Student: A phenylalanine on a loop stands out at this site on the target, an inhibitor of a type II CRISPR-Cas system from Bacillota.

The target sequence is: MSIFTDMIPAELLINEYKKGQSGAKHDNYVSVGRIMVAIYKNNSFKNTGTVKYQDSTHSGITMSKVFIDGKEYRIDIDTQHYEVQDFDTSGRQTTLILKRIDLYG

The starting minibinder is: HLSEEERQRRKRERLAAIMEMMHRNYREEIERRRAAGEPVDEEHVALAERFFALFQRYRAEAEAEERRRRAAQQ

This is the structural model for those sequences.
């Protein structure tokens, strides 16, 4: 299966929200470990630079089953950060819908 | 204010659309290389097949859910 040769280690983060002084929730992403994931750009060969009619920018495949419905995740690979917009653990492999995001800091 | 059923339906539709797009991306690259006389990357063939299988799975699940929903309304 050639898709498995594309898998690379990534840091998986879960949002463990914190309440601020006003009681409003703030994002608080904490690491839950490493997963092996293959990430593919949705327009990998056309590179048009625009995905304005879609919510996602990338797709992911992993053998990990650690994703829990209702929880929010991010995936970090080096300096690249991906929001996990959706996931499906019901098949042999976990399918991920991803959006690349920029984090300043 | 979406029900859980509607959220799952939209999720399956979105997964199907993205898997179909990924299939087309790899298929188009395979055809571009063939037309250019370049070697076809066997990993691209495997990915095209995998994304097509995922697309078919999610579409079949959506169609099965629609049949159940219509049957429940009768």

Tutor: That is target Phe45, which both binder helices touch. Every structure and binding effect here is a computed estimate, presumably reasonable but not measured.

Student: Binder Glu29, in helix 1, rests against that ring. Does p.Glu29Arg lose or gain affinity relative to our reference, the starting design?

Tutor: Neither gain nor loss is predicted, so the reference stays. The binder adopts a different pose, with Arg29 forming a salt bridge to target Asp86 and touching Asp88. A similar outcome can thus hide a different interface.

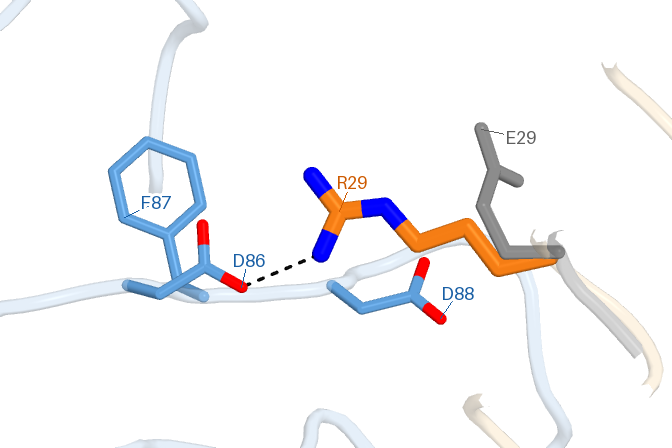
Binder p.Glu29Arg with the old binder overlaid on the new pose, showing the old side chain in gray, the new in orange, and target Asp86, Phe87 and Asp88 in blue. These views use one predicted model apiece and draw its polar contacts as dashes; only those that persist from model to model count as bonds in the text.

Student: Binder Ile18 in helix 1 touches target Ile97, while Arg50 in helix 2 meets target Ile3 and hydrogen-bonds to Gln93. Does p.Ile18Val+p.Arg50Asn hold on any differently?

Tutor: Yes, it is predicted to lose hold. No reliable pose emerges. Both side chains shorten, which may leave gaps, but their effects cannot be separated.

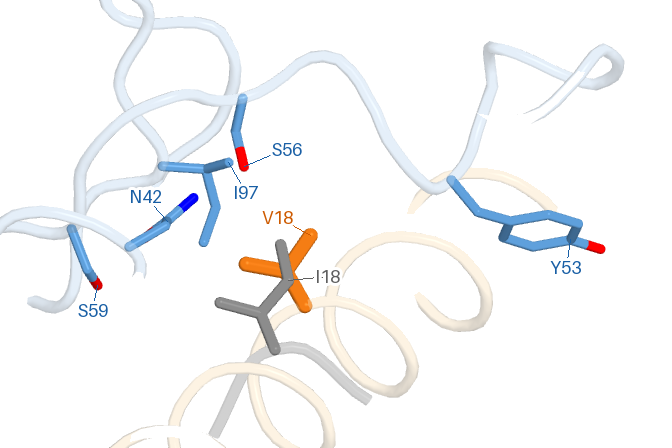
Binder p.Ile18Val with target Asn42, Tyr53 and Ile97.

Student: Binder Met21 in helix 1 touches target Asn42. Arg57 in helix 2 makes a salt bridge to target Asp88 and a hydrogen bond to Ser90. Is p.Met21Gln+p.Arg57Pro expected to enhance or reduce affinity?

Tutor: It is expected to reduce it. The mutant's placement is uncertain. Proline removes the charge and tends to break helices, though the more polar glutamine could also contribute.

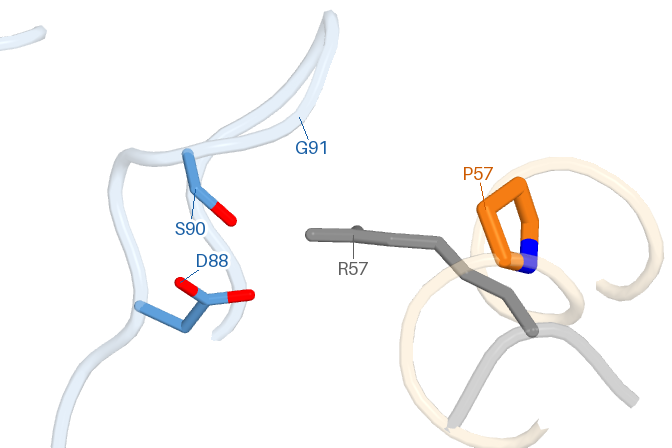
Binder p.Arg57Pro overlaid on the reference pose, with target Asp88, Ser90 and Gly91.

Student: Binder Tyr26 in helix 1 lies against target Phe45. Does p.Tyr26Phe+p.Arg50Asp, which also replaces the arginine beside target Ile3 and Gln93, weaken binding?

Tutor: Yes, in the prediction it does. There is no dependable structure to inspect. Either the missing hydroxyl or the short, negative aspartate near a hydrophobic residue might be responsible.

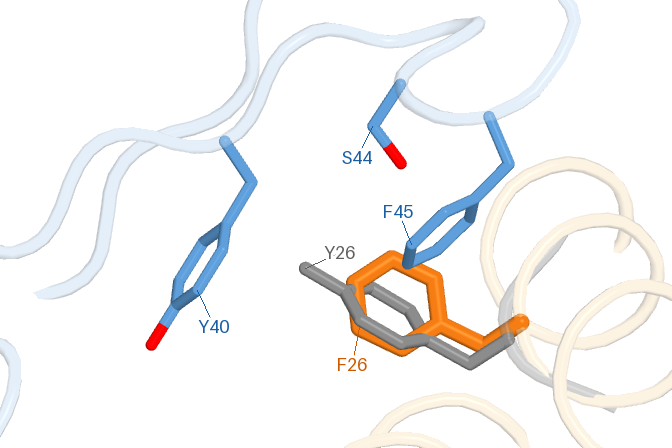
Binder p.Tyr26Phe overlaid on the reference pose, with target Tyr40, Ser44 and Phe45.

Student: Binder Glu5 in helix 1 has no lasting target contact. Glu43 in helix 2 hydrogen-bonds to target Thr5 and sits near Asp6. Might p.Glu5Ala+p.Glu43Ala bind more poorly?

Tutor: No, it is expected to bind better, and becomes the reference. Ala43 touches target Met1, while Ala5 stays out of contact. Binder Arg12 gains a salt bridge to target Asp88 and binder Tyr58 settles against target Thr95, though binder Arg50 leaves target Ile3. Relieving repulsion from target Asp6 is a plausible cause, but neither mutation is tested alone.

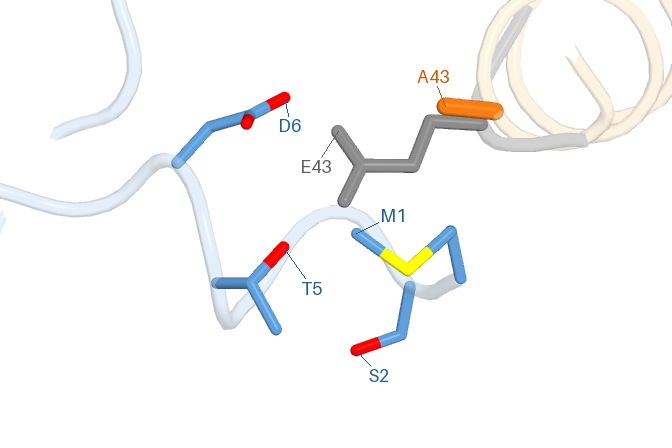
Binder p.Glu43Ala with target Met1, Thr5 and Asp6.

Student: Binder Tyr58, in helix 2, now both touches and hydrogen-bonds to target Asp88 and Thr95. Does p.Tyr58Asn lose or gain affinity?

Tutor: It loses predicted affinity. Its contacts cannot be assigned reliably, but asparagine is probably too short to reach those partners, and it has no ring to cover them.

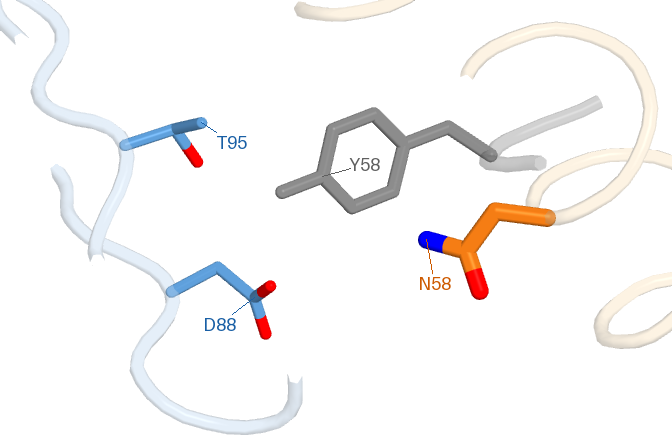
Binder p.Tyr58Asn overlaid on the reference pose, with target Asp88 and Thr95.

Student: Binder Met19, in helix 1, only grazes target Ser59 in this reference. Does p.Met19Lys change the binder's hold?

Tutor: Yes, the modelled hold is far weaker. No clear pose results, and so faint a contact does not explain the loss. Methionine touches target Thr95 in the starting design, so lysine may put a charge somewhere partly buried.

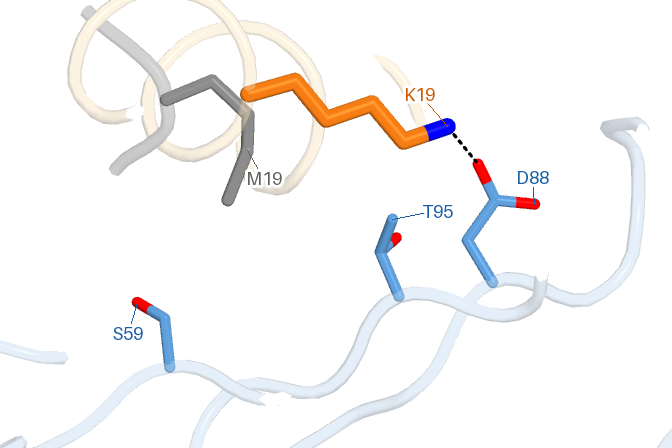
Binder p.Met19Lys with target Ser59, Asp88 and Thr95.

Student: Binder Arg14, in helix 1, hydrogen-bonds to target Gln54 and Gln85, lies along Gln54 and Ile97, and forms a salt bridge with Asp55. Is p.Arg14Gln affinity-enhancing or affinity-reducing?

Tutor: It is expected to be strongly reducing. The binding arrangement is unresolved. Glutamine can still hydrogen-bond, so arginine's reach and positive charge are probably what is missed.

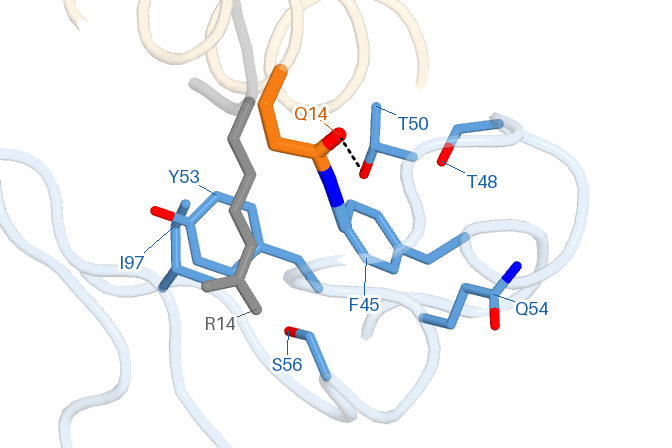
Binder p.Arg14Gln with target Tyr53, Gln54 and Ile97.

Student: Binder Met22, in helix 1, nestles against target Tyr40, Lys41 and Asn42. Does p.Met22Asn weaken binding?

Tutor: Yes, weaker binding is predicted. The mutant cannot be placed with confidence. A short polar amide presumably fills this space less well than a flexible hydrophobic chain.

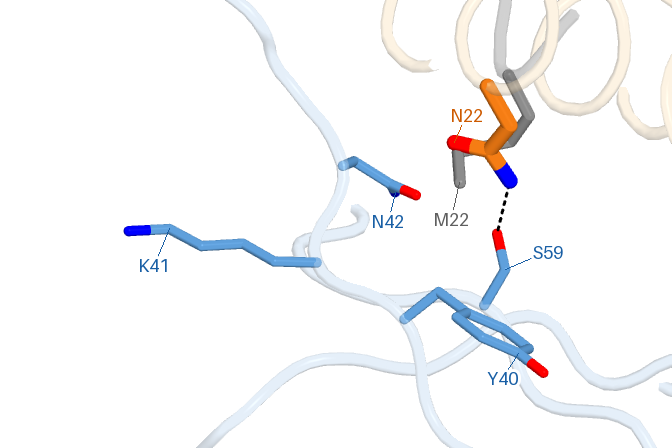
Binder p.Met22Asn with target Tyr40, Lys41 and Asn42.

Student: Binder Phe51 meets target Tyr40 from helix 2. Might p.Phe51Trp bind more poorly?

Tutor: Yes, much poorer binding is expected. Without a trustworthy pose, I can only infer that the larger ring crowds target Tyr40 or disturbs the packing between the binder's helices.

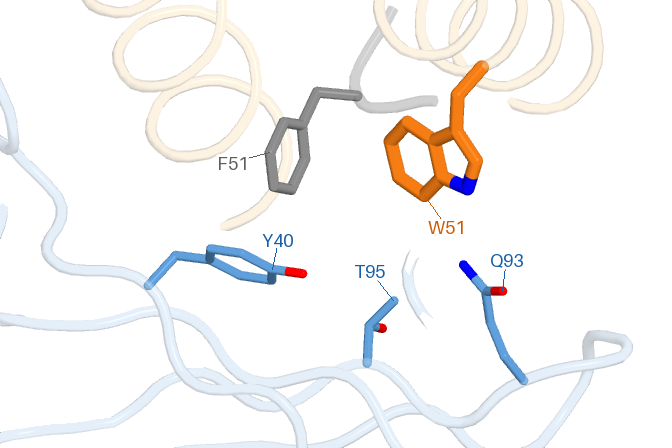
Binder p.Phe51Trp overlaid on the reference pose, with target Tyr40, Gln93 and Thr95.

Student: Binder Met21 still touches target Asn42. Does p.Met21Leu lose or gain affinity?

Tutor: It gains predicted affinity and becomes the reference. Leu21 keeps that contact, and binder Arg50 returns to target Ile3. The contacts explain little; leucine favors helices and has less flexibility to lose on binding, which may help.

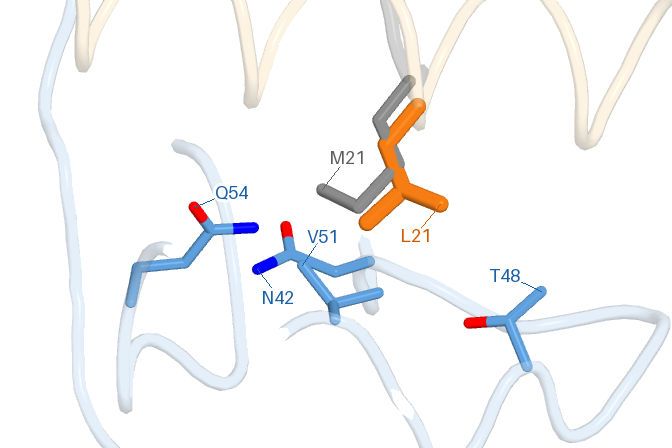
Binder p.Met21Leu with target Asn42, Thr48, Val51 and Gln54.

Student: Binder His44, in helix 2, leans on target Phe45. With p.His44Asp, does the binder hold on differently?

Tutor: Yes, it is predicted to lose much of its hold. Its position becomes uncertain. Histidine offers a flat ring to the phenylalanine, whereas a small, strongly hydrated carboxylate is probably a poor partner.

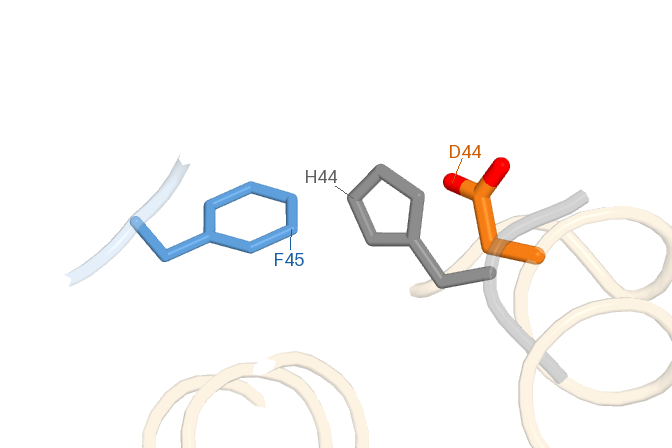
Binder p.His44Asp overlaid on the reference pose, with target Phe45.

Student: Binder Glu29 also still touches target Phe45. In the present reference, is p.Glu29Arg expected to enhance or reduce affinity?

Tutor: It is expected to reduce it sharply. Arg29 finds no stable partner, binder Tyr26 and His44 both leave target Phe45, and binder Leu21 leaves target Asn42. Glutamate may help keep the binder seated on this loop. The same mutation is neutral in the starting design, where the pose changes, so its effect appears to depend on context.

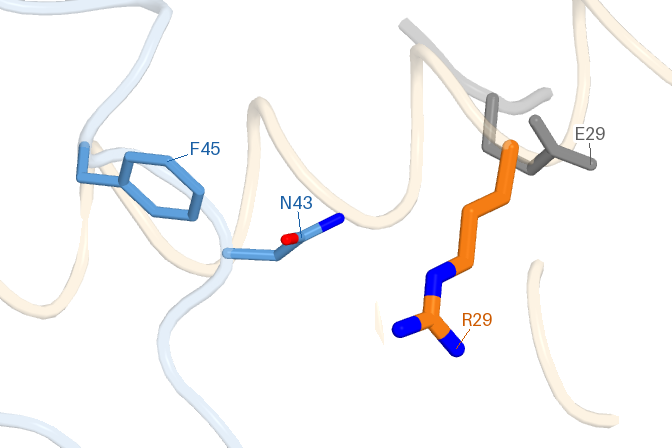
Binder p.Glu29Arg with target Asn43 and Phe45.

Student: Binder Arg50 lies against target Ile3. Does p.Arg50Val weaken binding?

Tutor: No, it strengthens predicted binding, and this mutant becomes the reference. Val50 only brushes target Ile3, so added contact is not the explanation. A compact nonpolar residue may suit that hydrophobic neighbor. The asparagine and aspartate mutants fit this idea, although each carries another mutation.

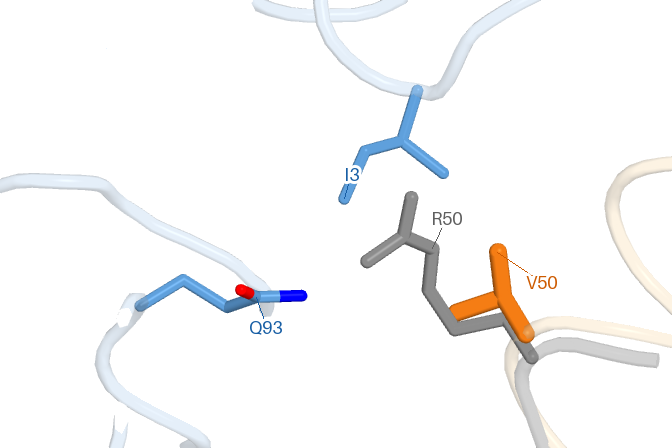
Binder p.Arg50Val with target Ile3 and Gln93.

Student: Binder Arg14 now hydrogen-bonds to target Gln85 and the Gln54 backbone, and rests on Gln54 and Ile97. Might p.Arg14Glu bind more poorly?

Tutor: Yes, far poorer binding is expected. Glu14 instead hydrogen-bonds to target Thr50 and touches it and Tyr53. Binder Lys11 and Leu15 lose their packing against target Asp88 and Thr95, respectively. Binder Asn25 trades the target's Asn42 backbone for Asn43, and binder Leu47 gains target Ile3. As with glutamine, lost reach and positive charge probably matter on this acidic surface.

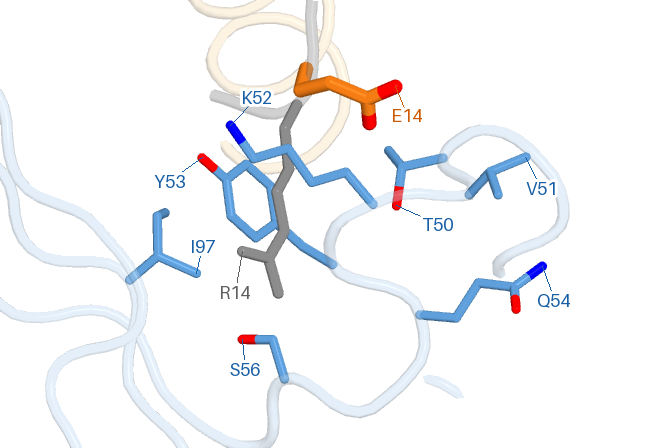
Binder p.Arg14Glu with target Thr50, Tyr53, Gln54 and Ile97.

Student: Binder Leu21 now touches target Asn42 and Tyr53, and binder Ala43 touches target Met1. Does p.Leu21Ile+p.Ala43Ile lose or gain affinity?

Tutor: It loses a great deal of predicted affinity. Ile21 merely skims target Asn42 and Gln54, and Ile43 hardly reaches target Asp6. Binder Asn25 again loses its hydrogen bond to the target's Asn42 backbone and shifts against Asn43. Isoleucine branches close to the backbone and may fit these helical sites badly, but neither mutation can be blamed alone.

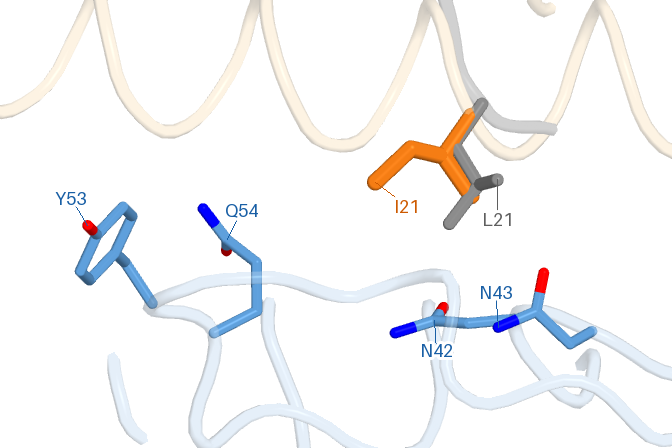
Binder p.Leu21Ile with target Asn42, Asn43, Tyr53 and Gln54.

Student: Which design ranks best overall?

Tutor: The one carrying p.Glu5Ala+p.Met21Leu+p.Glu43Ala+p.Arg50Val. It is predicted to bind far better than the start, with a confidently modelled interface.

Its sequence is: HLSEAERQRRKRERLAAIMELMHRNYREEIERRRAAGEPVDEAHVALAEVFFALFQRYRAEAEAEERRRRAAQQ

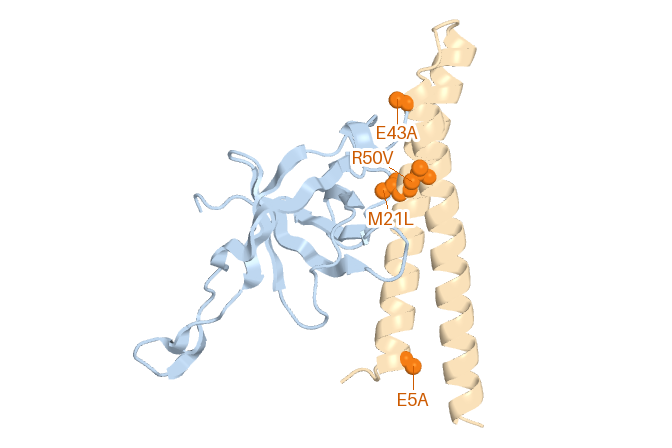
The whole final complex, with the target in pale blue, the binder in pale orange and side chains that differ from the start as orange spheres.

Student: What does this target want from a binder?

Tutor: The predictions favor long, positive side chains facing its acidic surface. Binder Arg7 pairs with target Asp69, Lys11 with target Asp86, and Arg12 and Arg57 with target Asp88. Binder Arg14, spanning target Gln54, Gln85 and Ile97, is strongly preferred over glutamine or glutamate.

They also favor a fitted hydrophobic middle. Binder Leu15, Ile18 and Met19 cover the target strand bearing Thr95 and Ile97, with binder Tyr58 hydrogen-bonding alongside. Binder Met22, Leu47 and Phe51 surround target Tyr40. Along the neighboring loop, binder Leu21 and Asn25 hold target Asn42, while binder Tyr26, Glu29 and His44 enclose target Phe45. Near the target's N-terminus, small nonpolar residues are favored: valine at binder position 50 and, less certainly, alanine at 43.

In the binder, the predictions argue against lysine at 19, short polar residues at 22 or 58, aspartate at 44, a larger ring at 51 and, in this pose, arginine at 29.